# Shaping a minibinder against an OmpR/PhoB-type domain

A tryptophan on a loop is the most distinctive residue of this site, an aromatic ring beside a helix bearing lysines and a neighbouring loop bearing aspartates. The target was an OmpR/PhoB-type domain-containing protein from Bifidobacterium callitrichidarum, and the binder an 82-residue minibinder that met it with its second and third helices. All structures were computed, and every verdict on binding came from a prediction about the interface, not a measurement.

Target sequence: MAQSGAGIPRPPLTRGLSAQPTGGETTPATAVNNQPSLLTAGRWTLDPAAHVFAIDGEPIPLTNTEFSIIELLMDHPNTVFTKQQVYELCWNEPYMVDDNTVTAHVSKIRAKLKPSGTETYIKTVWGLGFKLDV

Starting binder: MSRALEALLREGEAEHEADPDLPPGEFERREDALIERVVEIALALAESDDEWERMLRQANRRLRAINADHRRVMARIARAAQ

Computed backbone of the complex, before any changes:
Amino acid sequence: MAQSGAGIPRPPLTRGLSAQPTGGETTPATAVNNQPSLLTAGRWTLDPAAHVFAIDGEPIPLTNTEFSIIELLMDHPNTVFTKQQVYELCWNEPYMVDDNTVTAHVSKIRAKLKPSGTETYIKTVWGLGFKLDV
Amino acid sequence: MSRALEALLREGEAEHEADPDLPPGEFERREDALIERVVEIALALAESDDEWERMLRQANRRLRAINADHRRVMARIARAAQ
């Protein structure tokens, strides 16, 4: 063996030491198929893979942040998220100072939903946060 | 900042000055109504999502000052009741 392992991040397979029982492969038929499928709530559909949100099949353009908020709520129906939770989950940043940013973005989402009448799906739970309640 | 947005924020500041000690639930309702109106004006004026976000950041300074003052007032009341 002439090569030191110093610059090699991937160790070689140890074929002779322990037979890696690839025949005992634990790739359950569904392990990678555990991805989220199409989300639905009332008249809403959201496809995480295609990054598409639609109402009655009609795509609604959303910013990445708006899409993340709607996806969060649709992934956890009837679950209240605080402003801090929404911010940290959707901005992927610590919630520091700006208490109004989440509320303003939810209001903007509701404005985009108003033509369909589905803005009422997003409920404000006063003193606590927001939930999806179809 | 646009005249419409400035006028709205001045109105909100005046409402807070007139009634700075609203109970927390009532304060939250008043603030959310103000934020909703800010968003409506910003949507009517902004030509892009980026411009909307910039307008929101400008308004947020004034909104945060109202929130901070309310927290200060509520803390004083709570201390006096101890």

Each mutant was compared with the baseline, the best design up to that point.

## 1. A42M

A42M, in binder helix 2, was predicted to impair binding. Neither alanine nor methionine made steady contact with the target. Elsewhere, binder E28 lost its hydrogen bond to the backbone of target G127, and binder R64 moved its salt bridge from target D98 to D99. The larger side chain may have disturbed the binder's own packing.

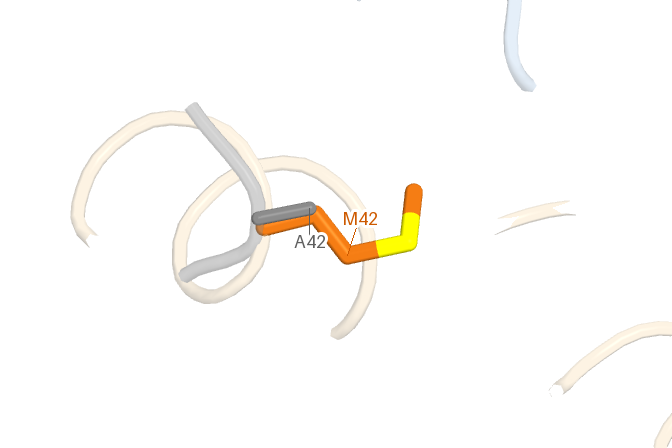
Binder substitution A42M, with the old side chain in gray and the new in orange; target residues, blue in these close-ups, are too distant to appear. In every panel, a dashed line is a polar contact in that particular model; the text goes by what most predictions agree on, which may be fewer bonds.

## 2. E36Y

The predicted effect of E36Y, also in helix 2, was strongly negative. Glutamate had only grazed target S107, whereas tyrosine rested against it. However, binder L63 left target N100, and binder R64 again switched from target D98 to D99. The ring may have gained its contact by unsettling the neighbouring fit.

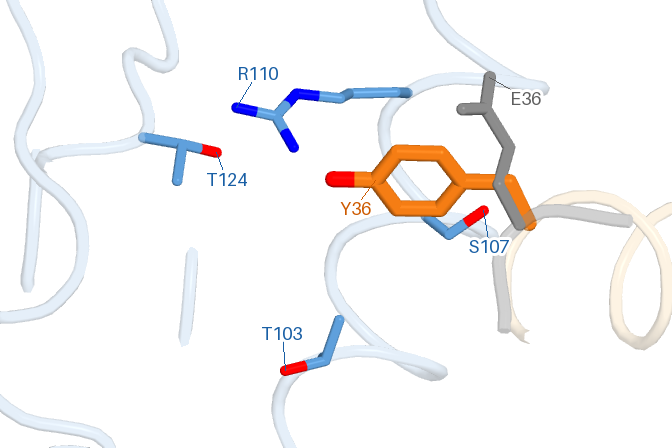
E36Y with target T103, S107, R110 and T124.

## 3. R29F

R29F was predicted to impair binding severely. This helix 2 arginine had lain against target W126, but phenylalanine found no lasting partner. Arginine's long, positively charged side chain suits the face of a tryptophan ring, and the shorter aromatic probably could not reproduce that arrangement. A new salt bridge from binder R71 to target D98 did not compensate.

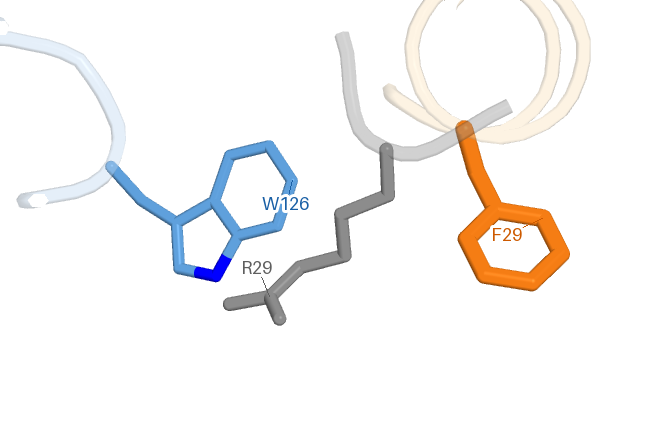
R29F with target W126.

## 4. D49S

D49S, in helix 3, had a large negative predicted effect. The aspartate had touched target T63 and formed a salt bridge with K108, despite sitting near the like-charged target E66. With serine, the binder could not be placed reliably. Losing the charge that paired with the lysine is a plausible cause.

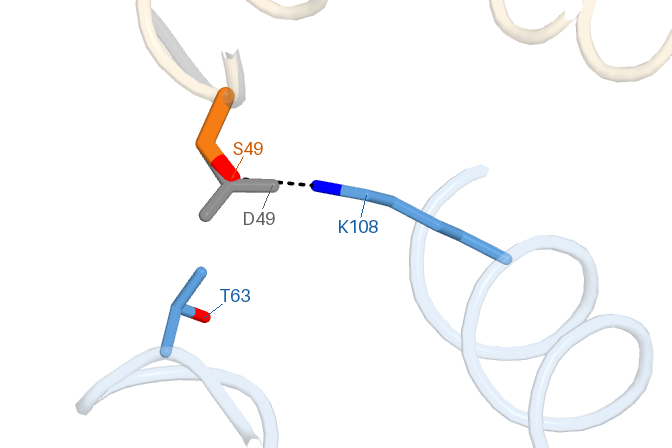
D49S with target T63 and K108.

## 5. D49F

With D49F, predicted binding was again heavily impaired. The binding mode was too uncertain to read contacts from. A small polar residue and a large hydrophobic one had now both fared badly, suggesting that the carboxylate facing target K108 mattered more than size.

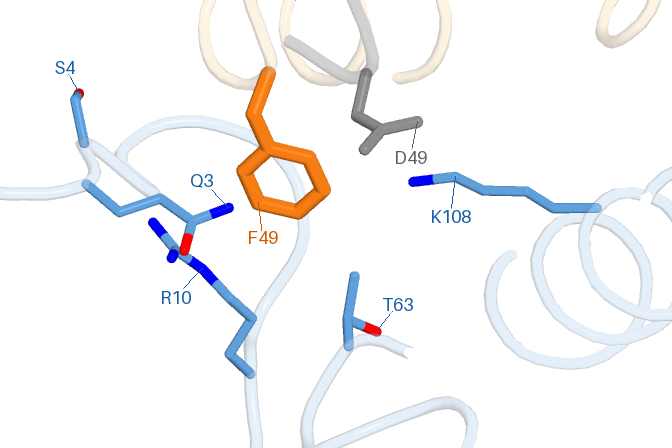
D49F with target Q3, S4, R10, T63 and K108.

## 6. L56P

For L56P the predicted effect was sharply negative. Leucine had covered target A104 from helix 3, and the mutant gave no trustworthy arrangement of the complex. Proline lacks a backbone amide hydrogen and tends to bend helices, so the damage probably extended beyond the leucine's own contact.

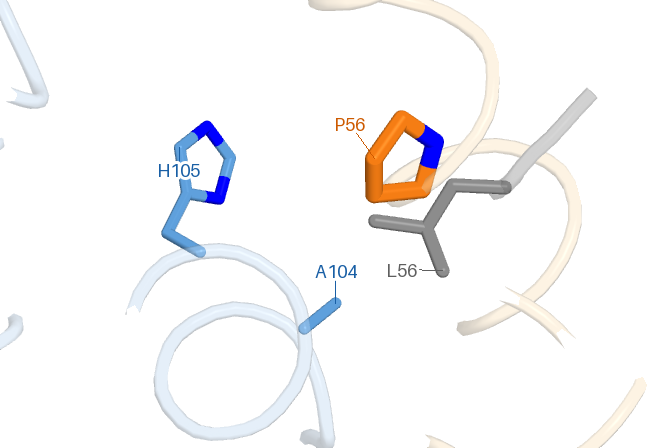
L56P with target A104 and H105.

## 7. L63E

L63E, further along helix 3, was predicted to impair binding greatly. Leucine had leaned on target N100, which glutamate scarcely reached. The hydrogen bond from binder E28 to target G127 and the salt bridge from binder R64 to target D98 also disappeared. An added negative charge near target D98 and D99 was probably unwelcome.

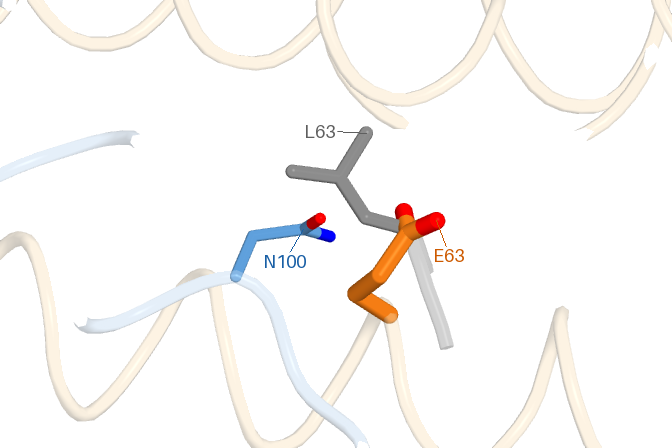
L63E with target N100.

## 8. I35L

Even the conservative I35L had a negative predicted effect. From helix 2, leucine met the same target residues as isoleucine: N100, T103 and A104. Yet binder L63 lost touch with target N100, and binder R64 lost its salt bridge to target D98. Isoleucine's branching near the backbone may have fitted this surface better.

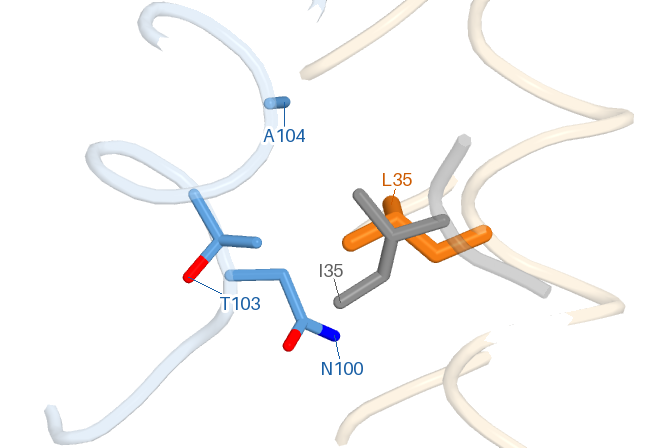
I35L with target N100, T103 and A104.

## 9. V39M

V39M was predicted to impair binding by a wide margin. Valine, in helix 2, had nestled against target A104, S107 and K108, while methionine kept only A104. Binder I35 also came away from target A104, and binder E28 and L63 lost their contacts. The longer side chain seemed too large for this spot and may have pushed the helices apart.

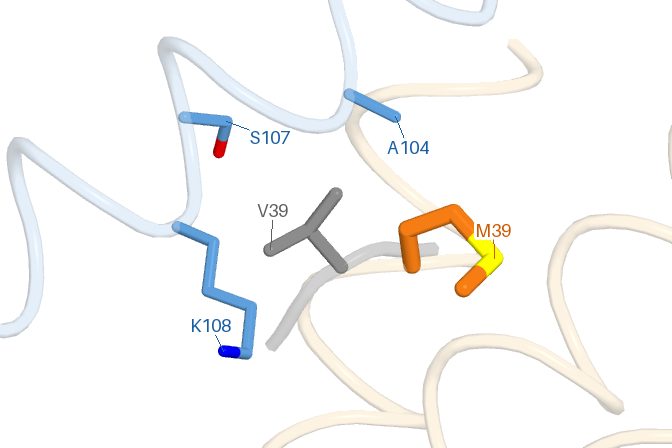
V39M with target A104, S107 and K108.

## 10. R30W

R30W, in helix 2, was predicted to improve binding. Neither residue engaged the target steadily, and the contacts changed along helix 3 instead. Binder N67 and R71 reached target D98, with R71 forming a salt bridge, while binder R64 gave up its own bridge and binder L63 left target N100. The benefit was presumably indirect, perhaps through the packing of the binder's helices. This mutant became the baseline.

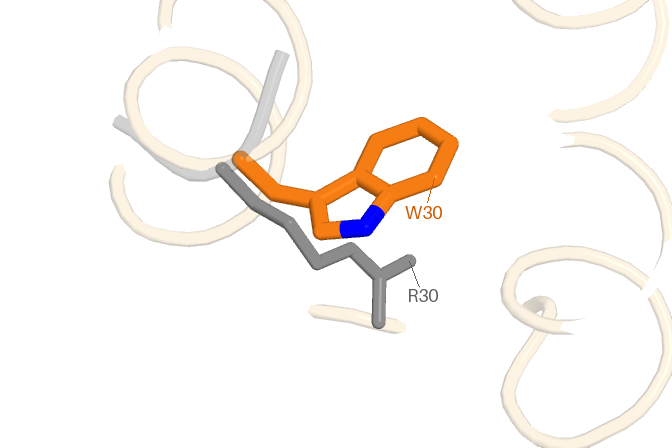
R30W, with no target residue near enough to be drawn.

## 11. E31M

Added to R30W, E31M had a positive predicted effect. Like the glutamate before it, this helix 2 methionine only brushed target N100. Around it, binder N60 gained a hydrogen bond to the backbone of target N100, and binder N67 gained hydrogen bonds to the target's D98 backbone and to N100. Binder R71 lay less closely against target D98 but kept the salt bridge. Removing a negative charge near the acidic loop may have let these polar groups settle. R30W/E31M was carried forward as the baseline.

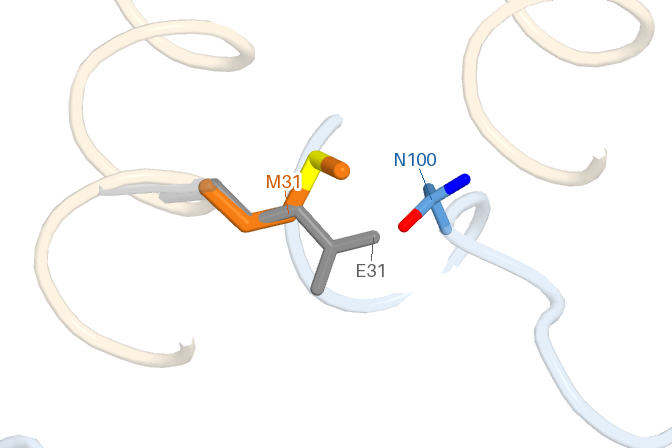
E31M with target N100.

## 12. M1N

M1N left predicted binding essentially unchanged. The binder's first residue lay in a loop and had no steady target contact in either form, consistent with the neutral result. The substitution was not kept.

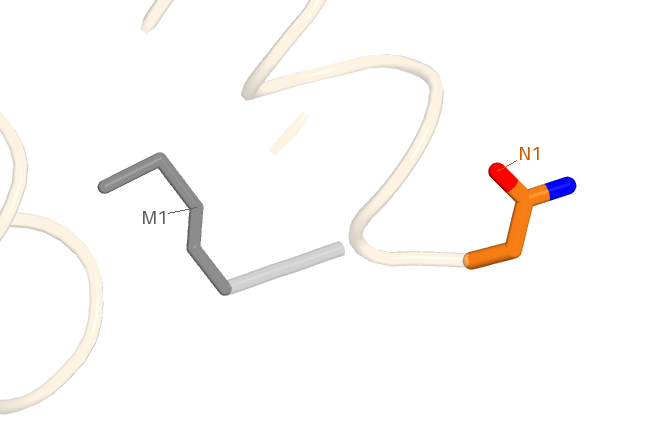
M1N, with the old binder laid onto the new pose and no target residue close enough to show.

## 13. L56W

The predicted effect of L56W was about neutral. Tryptophan kept leucine's contact with target A104 and spread onto N100 and T101, while binder D32 reached target T103 and binder R64 traded target D98 for M96. Against this, binder N60 and N67 lost their hydrogen bonds to the target backbone, and binder D49 came near the like-charged target E66. Gains and losses apparently cancelled, and leucine stayed. The tolerance of bulk supported the idea that proline's problem had been its backbone.

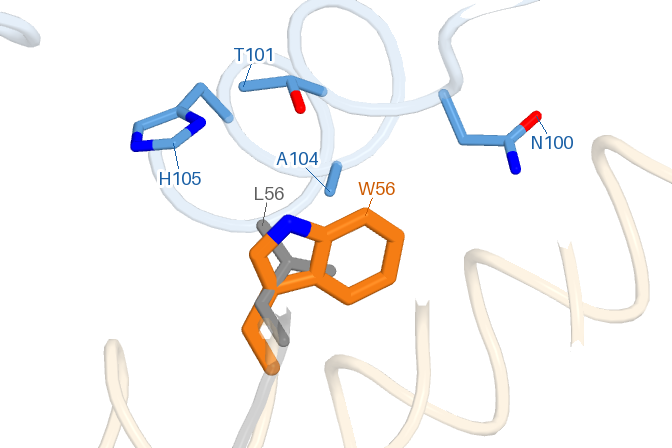
L56W with target N100, T101, A104 and H105.

## 14. N67H

N67H, in helix 3, was predicted to impair binding. Histidine still touched target D98 and hydrogen-bonded to N100, but lacked asparagine's bond to the D98 backbone. The compact amide probably suited the geometry of this loop better than a ring did.

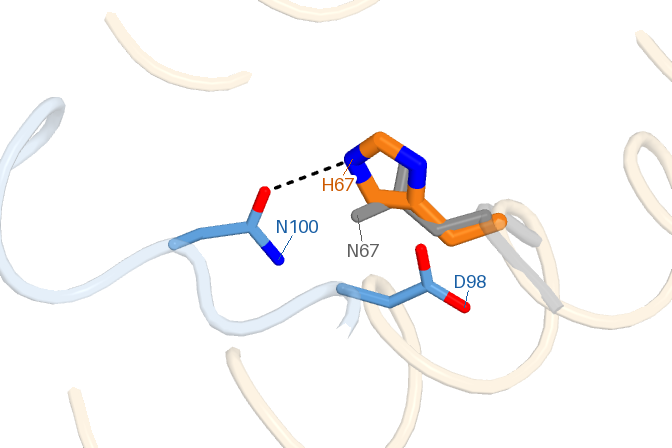
N67H with target D98 and N100.

## 15. D49Y

D49Y had a negative predicted effect. Tyrosine kept the contact with target T63 and hydrogen-bonded to H105, but the salt bridge to K108 was gone, and binder E53 lost its own bond to target H105. Unlike serine and phenylalanine, tyrosine gave an interpretable complex, though on a different baseline. All three results pointed to a preference for negative charge here.

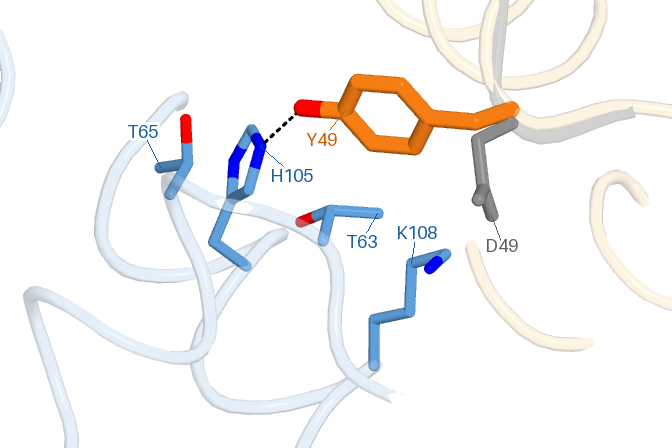
D49Y with target T63, T65, H105 and K108.

## 16. L43M

L43M made no appreciable difference to predicted binding. From helix 2, methionine preserved leucine's contact with target K108 and extended to A111. Either side chain could apparently lie along the lysine's hydrocarbon stem, and the extra reach brought no clear benefit, so leucine remained.

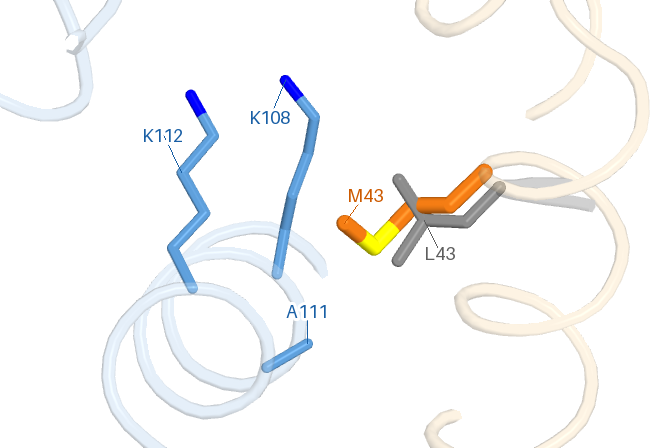
L43M with target K108, A111 and K112.

## What the target wants from a binder

The best design was R30W/E31M, predicted to bind far better than the start, with a confidently modelled interface.

Final binder: MSRALEALLREGEAEHEADPDLPPGEFERWMDALIERVVEIALALAESDDEWERMLRQANRRLRAINADHRRVMARIARAAQ

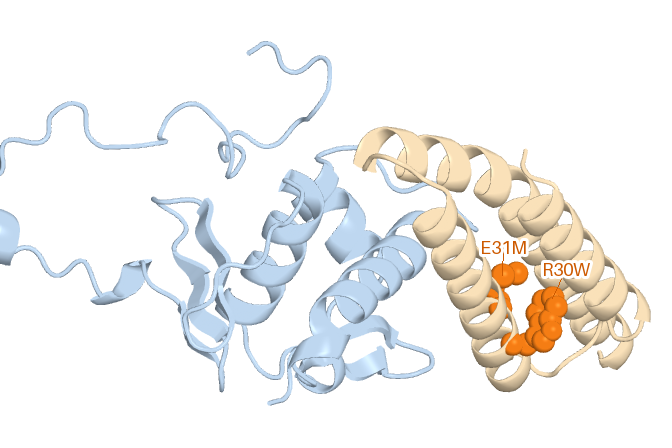
The final complex, with the target in pale blue, the binder in pale orange and the substituted side chains, W30 and M31, as orange spheres.

The predictions favored closely fitted hydrophobic side chains over the target helix around A104, especially the branched I35 and V39 of the binder. Binder L43, W52 and L56 completed that patch, with methionine tolerated at 43 and tryptophan at 56.

At the edges, they favored arginine at binder 29 against target W126, aspartate at 49 opposite target K108, and asparagine at 67 beside target D98 and N100. Binder N60, R64 and R71 also engaged the acidic loop, while binder E28 and D32 flanked target W126 and binder E53 bonded to target H105, though none of these was varied.

Both predicted gains came from replacing charged residues with hydrophobic ones at binder 30 and 31, which themselves made little or no target contact. The predictions disfavored larger side chains at binder 36, 39 and 42, proline within helix 3, glutamate at 63 near the acidic loop, and loss of the negative charge at 49.